# Side-chain swaps in a minibinder against a bacterial DUF4145 domain-containing protein

The starting design was a helical minibinder of 69 residues, modelled against a bacterial DUF4145 domain-containing protein.

Target sequence: MPESTFFSAQQLASGLQRIVDDSLKPSSEIAPSRGEPVIYMAMVRGTRGYIEKVSHQINGTYANGWYDACAVMLRRLLETLIIECYEAHGIEKRIKDSDGNYFFLRDLVDVAIKETSWTLGRNVRSALPKLKDIGDKSAHSRRYNAHREDIDKLSREVRDVIQELLVLAKLK

Starting binder: SLARRLAADPGVQDIIFDFYREFRENRGTMSPSEYFEYRDIFDRFAAFYHYALGMDPDEFEAFLDRFLQ

A model of the two together, with the target as the first chain:
């Protein structure tokens, strides 16, 4: 892939992100008392740059009330972490299709739960199916809007899953 | 608003479409590190279009797919 295409996109994404951040900064009254972030950044610090970035985006979208975007980014973090687990165990070929494309999250969760190279804790095994559908509608509706409660009711599960997957991926 | 103007700006869209085309075309041969770098950029574009136009991420991806056709 040409480096100029990637670098142009990266530069644009940074500029657009500044506009979003400046326009959606939460007031200090919203954040301090009970506004725990979805992801505790200490959990992901020092793991991978892209894991830290997605985690920041999850917290930023949550703080700004973008719960649909927050849910999508949570699913992307889960996807990323599962792929890291397979890479850390040298079995990433098990999660690629015949064209070499990584599976999408629904299939990744299904294979990760069944994976014989590891054993997931009970809480994580029960939580992953719930989390793969967070904020995402099945084929029944295009108007699904995630609410804060949809994120909040799963926040403990999110943190438990992320912690276990980071350990499994040998990033903690 | 500035965000809506940028979201509709042909120069902005051309950069995003060229990026998305390359991401889609090369996804099967990317290393995990390379894949995640592209996903970070894609996710930031999705967040911007959600802010500017109210698109959810599925709508944004469908929007980009129509351009490739």
């Amino acid at each position: 892939m040409p480096e100029s295409t990637f670098f142009s996109a990266q530069q644009l994404a940074s500029g657009l992100q500044r506009i979003v951040d400046d326009s959606l900064k939460p007031s200090s009254e919203i954040a301090p008392s009970r506004g725990e972030p979805v992801i505790y950044m200490a959990m992901v610090r020092g793991t991978r740059g892209y894991i830290e970035k997605v985690s920041h985006q999850i917290n930023g979208t949550y703080a700004n009330g973008w719960y649909d975007a927050c849910a999508v980014m949570l699913r992307r973090l889960l996807e990323t972490l599962i792929i890291e687990c397979y890479e850390a165990h040298g079995i990433e070929k098990r999660i690629k299709d015949s064209d070499g494309n990584y599976f999408f999250l629904r299939d990744l969760v299904d294979v990760a739960i069944k994976e014989t190279s590891w054993t997931l804790g009970r809480n994580v095994r029960s939580a992953l199916p719930k989390l793969k559908d967070i904020g995402d509608k099945s084929a029944h509706s295009r108007r699904y809007n995630a609410h804060r409660e949809d994120i909040d009711k799963l926040s403990r599960e999110v943190r438990d899953v992320i912690q276990e997957l980071l350990v499994l991926a040998k990033l903690k | 608003s500035l965000a809506r103007r940028l979201a509709a700006d042909p120069g902005v869209q051309d950069i995003i479409f060229d990026f998305y085309r390359e991401f889609r075309e090369n996804r099967g041969t990317m290393s995990p590190s390379e894949y995640f770098e592209y996903r970070d950029i894609f996710d930031r574009f999705a967040a911007f279009y959600h802010y500017a136009l109210g698109m959810d991420p599925d709508e944004f991806e469908a929007f980009l797919d129509r351009f490739l056709q």

The binder's second and third helices formed the interface. Its Val12, Ile15, Ile16, Phe19, Phe45 and Phe48 covered a largely nonpolar target surface running from Ser8 to Val20. Its Phe36 lay against the target's Tyr50, Thr80, Ile83 and Glu84, while its Arg39, Asp40 and Asp43 formed salt bridges nearby.

All structures and outcomes described here were computed, and none was measured in a laboratory. Each trial applied swaps to the running best binder, initially the starting design.

## F19D and R39K

The binder's Phe19 rested on target Ala9, and its Arg39 paired with target Glu79, close to the like-charged Arg76. In comparison to the running best, the binder carrying F19D and R39K showed a predicted loss of affinity. No reliable pose emerged. A carboxylate probably suited the nonpolar surface poorly, although the shorter reach of lysine may also have mattered.

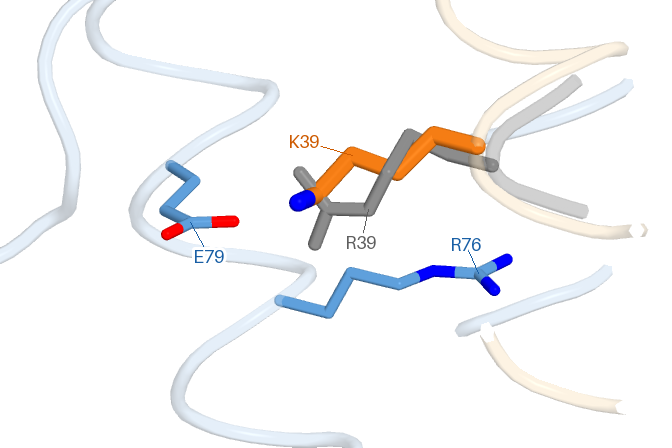
R39K near target Arg76 and Glu79, with the old side chain gray, the new one orange and target residues blue. These views use one predicted model apiece and draw its polar contacts as dashes; a bond that most other predictions lack is treated as absent in the text.

## V12E and R27E

The binder's Val12 touched target Leu12, while Arg27, in a binder loop, grazed target Gly100, Asn101 and Phe104. The model indicated essentially unaltered binding for V12E with R27E, and the pair was not kept. Glu12 still met target Leu12, presumably through its methylene groups. Glu27 lay against target Asn101 and Tyr102 and hydrogen-bonded to the latter's backbone, without evident net benefit.

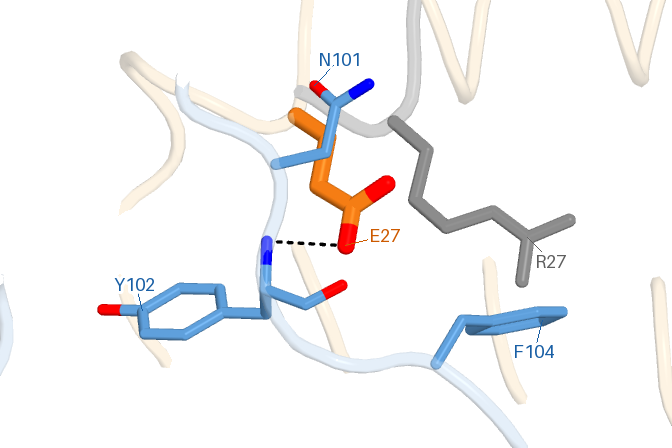
R27E beside target Asn101, Tyr102 and Phe104.

## F36R and Y51D

F36R replaced the ring lying on target Tyr50, Thr80, Ile83 and Glu84. Y51D replaced one that touched target Val20 and Leu24 and hydrogen-bonded to Ser23. Predicted affinity diminished, and the variant could not be placed with confidence. Both swaps put charge against partly nonpolar surfaces, where shedding water would probably have been costly.

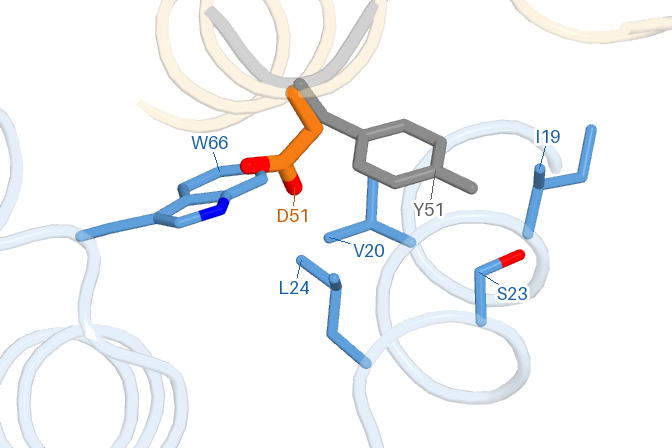
Y51D, laid onto the earlier pose, with target Ile19, Val20, Ser23, Leu24 and Trp66.

## P32G, D43E, F45I and D56Y

In the binder, Pro32 touched target Glu87, Asp43 paired with target Arg76, and Phe45 covered target Ala9, Leu12, Ala13 and Leu16; Asp56 had no steady partner. The four swaps left the predicted interaction much as it was and were not retained. Glu43 lost the salt bridge and Ile45 reached only target Ala13 and Leu16. Gains may have offset these losses, since the Gly32 backbone hydrogen-bonded to target Glu87 and Tyr56 met target Ser141 and Arg142.

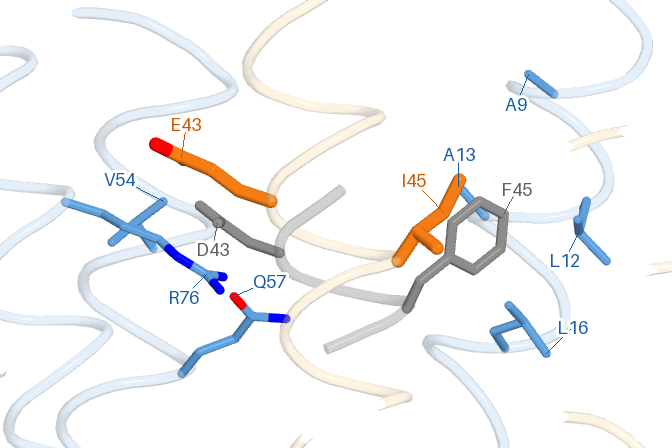
F45I and D43E with target residues including Leu12, Ala13, Leu16 and Arg76.

## Y38F and F48L

The binder's Tyr38 leaned on target Phe6, and its Phe48 on target Leu16 and Val20. With Y38F and F48L, the target was expected to be held more weakly. No dependable pose was found. Both swaps preserved hydrophobic character, which suggested that the shape of Phe48 or the hydroxyl of Tyr38 mattered.

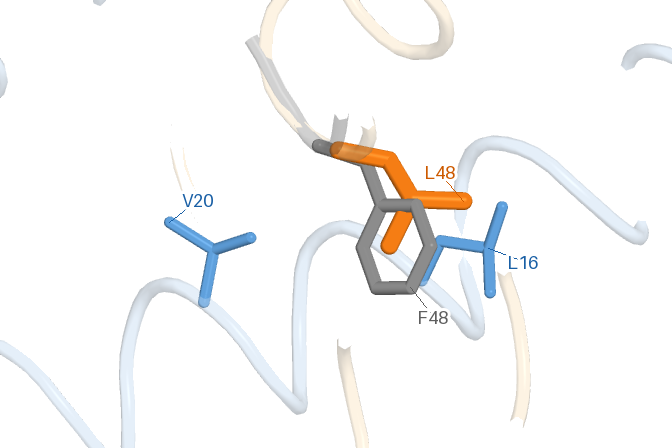
F48L, laid onto the earlier pose, with target Leu16 and Val20.

## A47V and Y51A

The binder's Ala47 had no steady contact, whereas its Tyr51 lay on target Val20, Ser23 and Leu24. The modelled complex bearing A47V and Y51A was much tighter, and this variant became the running best. Val47 reached target Trp66, Ala69 and Met73, and Ala51 kept contact with Val20. Elsewhere, binder Leu6, Phe19 and Asp56 met target Leu16, Phe6 and Lys137, respectively. Adding nonpolar bulk at one position while removing a large ring a turn away may have let the helix settle better.

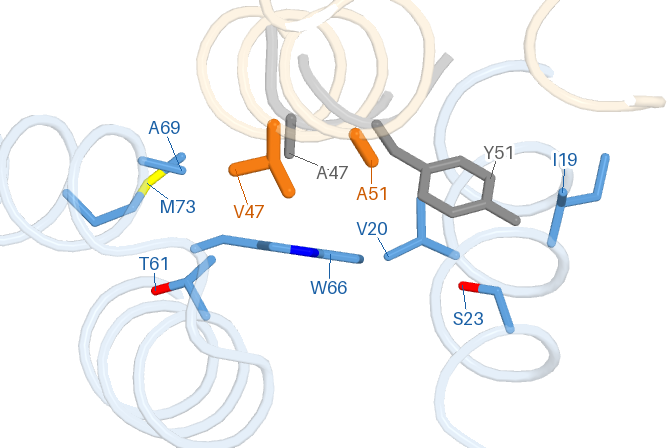
Y51A and A47V with target residues including Val20, Ser23, Trp66, Ala69 and Met73.

## R39Y and F48Y

The binder's Arg39 lay along target Arg76 and paired with Glu79, while its Phe48 still covered target Leu16 and Val20. Relative to the running best, R39Y with F48Y brought a large predicted loss of affinity, with no credible pose. Tyrosine could not reproduce the salt bridge at 39 and brought a hydroxyl to a nonpolar patch at 48; either could have been responsible.

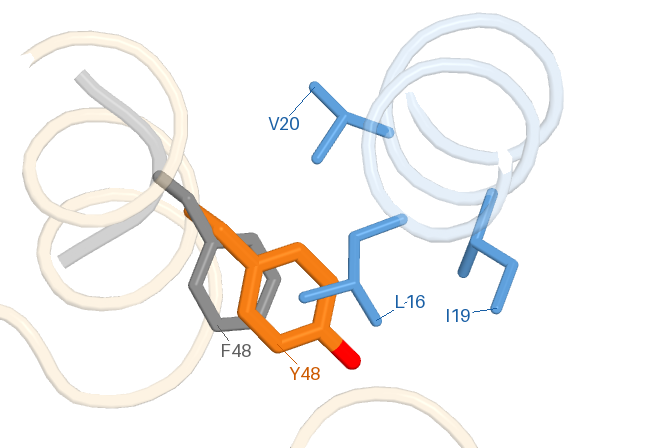
F48Y with target Leu16, Ile19 and Val20.

## E22V, P32N and H50V

The binder's Glu22, Pro32 and His50 touched target Thr5, Glu87 and Asp68, respectively. The model indicated impaired binding for the three swaps together. Val22 met target Pro2 and Thr5, Asn32 hydrogen-bonded to target Glu84, and Val50 shifted to target Ala69. Binder Leu6 and Val47, however, parted from target Leu16 and Trp66, hinting at a less favorable seating.

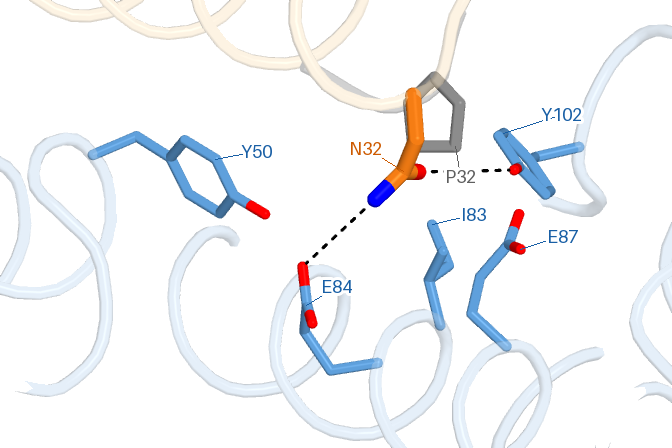
P32N with target Tyr50, Ile83, Glu84, Glu87 and Tyr102.

## G28E and H50Y

The backbone of binder Gly28 hydrogen-bonded to target Asn101, and binder His50 rested on target Asp68. Computed affinity fell with G28E and H50Y. Tyr50 touched target Asp68, Val72 and Lys137 and hydrogen-bonded to the Gly135 backbone, but Glu28 only brushed target Lys96 and Gly100. Binder Phe19 and Val47 also left target Phe6 and Trp66. The larger ring may have gained its contacts at the expense of the fit elsewhere.

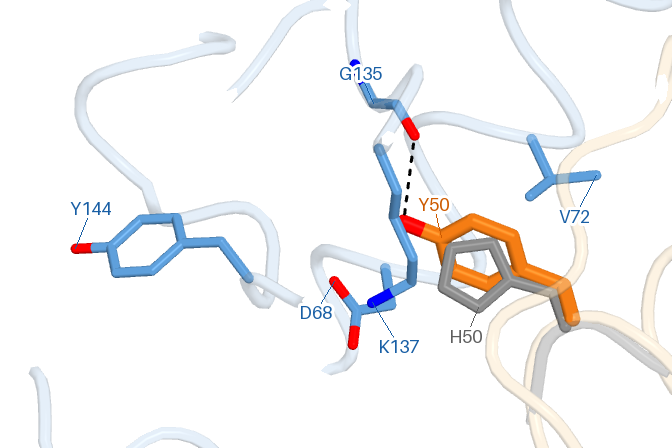
H50Y, with the old binder laid onto the new pose, among target Asp68, Val72, Gly135, Lys137 and Tyr144.

## R27K and H50A

The binder's Arg27 now lay on target Asn101 and Phe104, with its His50 still against target Asp68. R27K and H50A greatly weakened the predicted interaction. Lys27 hydrogen-bonded to the target's Tyr102 backbone, but Ala50 scarcely reached the target. Binder Val47 lost target Trp66, and binder Asp56 lost its salt bridge to target Lys137, coming near the like-charged Asp136. Histidine at 50 may have helped position this end of the helix.

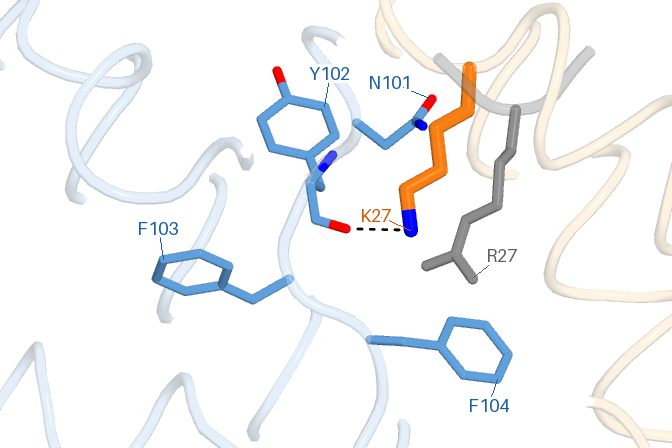
R27K with target Asn101, Tyr102, Phe103 and Phe104.

## G28D and D58F

Binder Gly28 made its backbone hydrogen bond to target Asn101, while Asp58, in the fourth helix, sat near the like-charged target Asp136. With G28D and D58F, the target was predicted to be held far more weakly. Phe58 met target Ala139, but Asp28 merely skimmed target Gly100, and binder Val47, His50 and Asp56 lost contacts. As with glutamate, an acid at 28 may have been unwelcome near target Asp99.

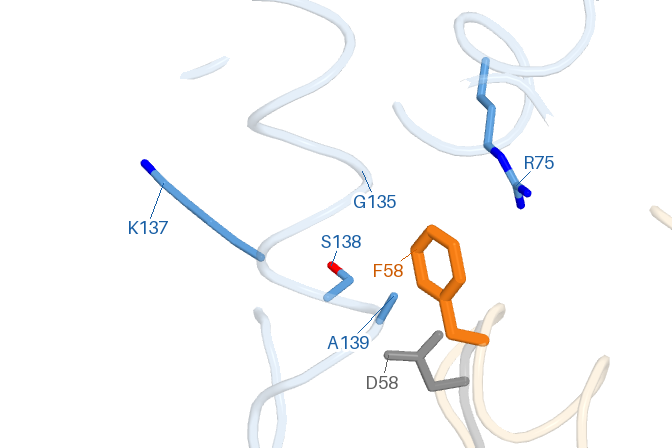
D58F with target Arg75, Gly135, Lys137, Ser138 and Ala139.

## L6A, G28S and D58E

The binder's Leu6 touched target Leu16, its Gly28 bonded to target Asn101, and its Asp58 lay near target Asp136. The complex bearing L6A, G28S and D58E was predicted to be tighter, and all three were carried forward. Ser28 settled on target Gly100, and Glu58 no longer sat close to target Asp136, possibly easing repulsion. Yet Ala6 hardly touched the target, and binder His50 and Asp56 lost contacts, so the interface explained the gain only partly.

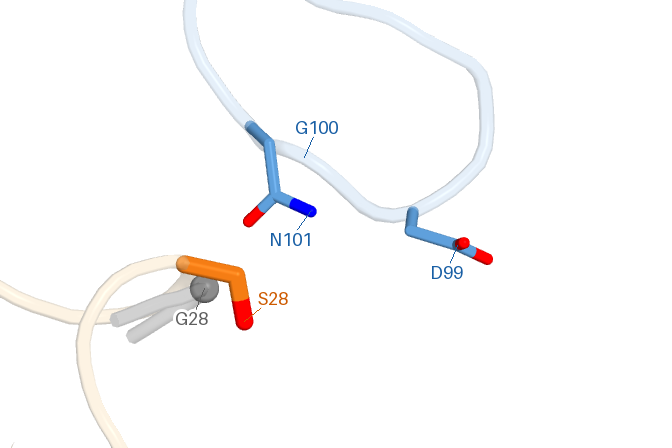
G28S beside target Asp99, Gly100 and Asn101.

## F36L and R44Q

Binder Phe36 still lay on target Tyr50, Thr80, Ile83 and Glu84, and binder Arg44 on target Ala13. F36L with R44Q produced a large predicted gain in affinity and became the running best. Both new residues kept those partners, while binder Met30 and Pro32 engaged target Tyr102. Leucine may have fitted more closely, and glutamine removed a positive charge that had started out near target Lys53. Binder Val47 lost target Trp66 here too, so that loss alone could not explain earlier declines.

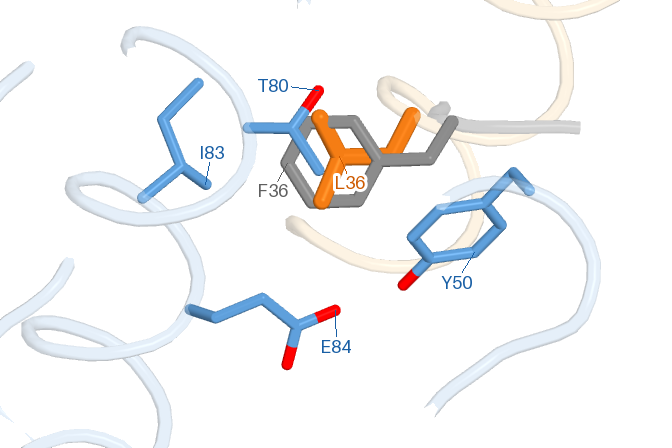
F36L with target Tyr50, Thr80, Ile83 and Glu84.

## V12D, D18Y, Y38F and F48M

The binder's Val12 touched target Leu12, its Asp18 grazed Thr5, its Tyr38 met Phe6, and its Phe48 covered Leu16, Ile19 and Val20. The model indicated severely impaired binding for the four swaps and offered no trustworthy pose. Replacing Phe48 had again coincided with a lost pose, implicating its ring, although Y38F had also recurred and aspartate at 12 offered less nonpolar surface than the tolerated glutamate.

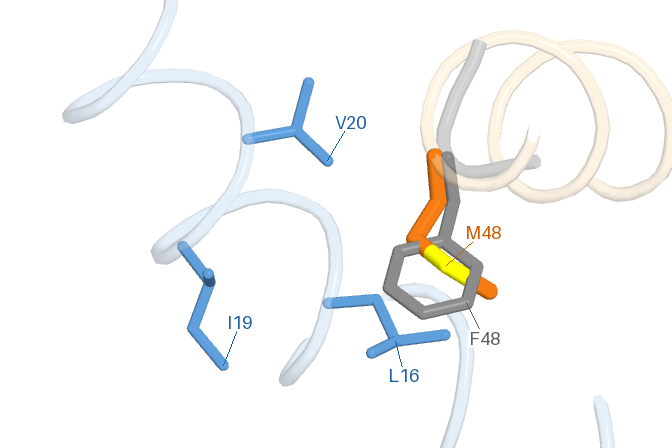
F48M with target Leu16, Ile19 and Val20.

## E22D, P32A, S33R and D40A

Binder Glu22 touched target Thr5, and binder Pro32 met target Glu87, Glu92 and Tyr102. The binder's Ser33 hydrogen-bonded to target Glu87, while its Asp40 lay on target Tyr50 and paired with Lys53. Predicted affinity improved, and all four swaps were kept. Arg33 formed a salt bridge with target Glu87, despite the nearby Arg48, and the Ala32 backbone hydrogen-bonded to target Tyr102. These gains plausibly outweighed the lost pairing at Ala40, which still touched target Tyr50, and the fading contact at Asp22.

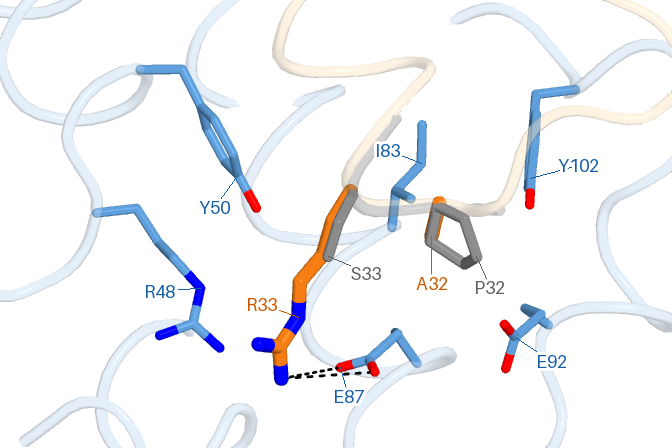
P32A and S33R with target residues including Arg48, Glu87, Glu92 and Tyr102.

## S28G, A40F and F42L

The binder's Ser28 rested on target Gly100 and its Ala40 on target Tyr50; Phe42 had no steady target partner. S28G, A40F and F42L weakened the modelled interaction. Gly28 only skirted the target loop, and Leu42 remained without a partner. Phe40 spread over target Tyr50, Lys53 and Val54, but binder Asp43 lost target Met73, and binder Val47 lost target Gln57 and Thr61. The ring may have propped the helix away from the surface.

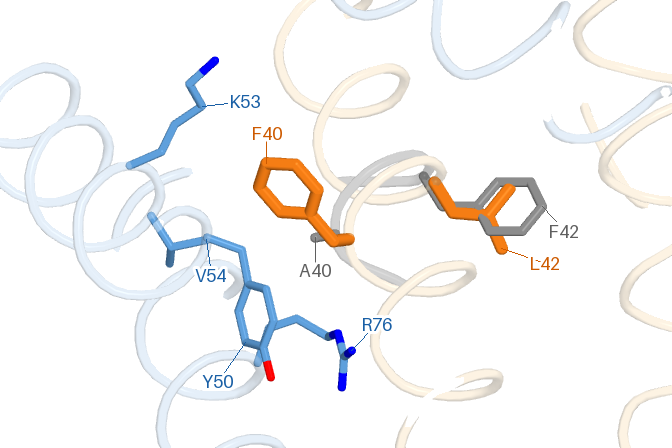
A40F and F42L with target Tyr50, Lys53, Val54 and Arg76.

## The resulting design

The best design overall carried L6A, E22D, G28S, P32A, S33R, F36L, D40A, R44Q, A47V, Y51A and D58E. It was predicted to bind far better than the starting design, with a confidently modelled interface.

Final binder: SLARRAAADPGVQDIIFDFYRDFRENRSTMSAREYLEYRAIFDQFAVFYHAALGMDPEEFEAFLDRFLQ

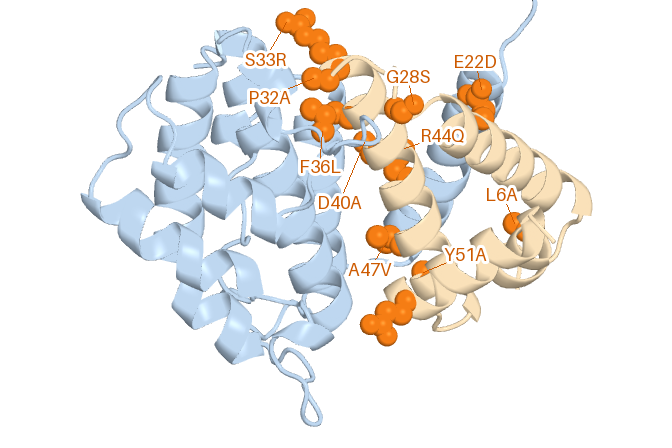
The final complex, with the target pale blue, the binder pale orange and side chains that differ from the start as orange spheres.

## What the target wants from a binder

Because no swap was tested alone, these preferences remained inferences. The predictions favored nonpolar cover for the target surface from Phe6 to Val20, supplied by binder Ile15, Phe19, Tyr38, Ile41, Phe45 and especially Phe48. Along the third helix they favored modest side chains: leucine at 36 against target Tyr50 and Ile83, alanine at 32, 40 and 51, neutral glutamine at 44, and valine at 47 against target Met73. Binder Arg33, Arg39, Asp43 and Asp56 supplied complementary charges for target Glu87, Glu79, Arg76 and Lys137, respectively, while the binder's backbone at 30 and 32 bonded to target Tyr102.

The predictions disfavored variants that replaced binder Arg39, Phe48 or His50, placed charge at 19, 36 or 51, or introduced an acid at 28 or a bulky ring at 40. They favored a well-seated third helix over extra contacts at any single position.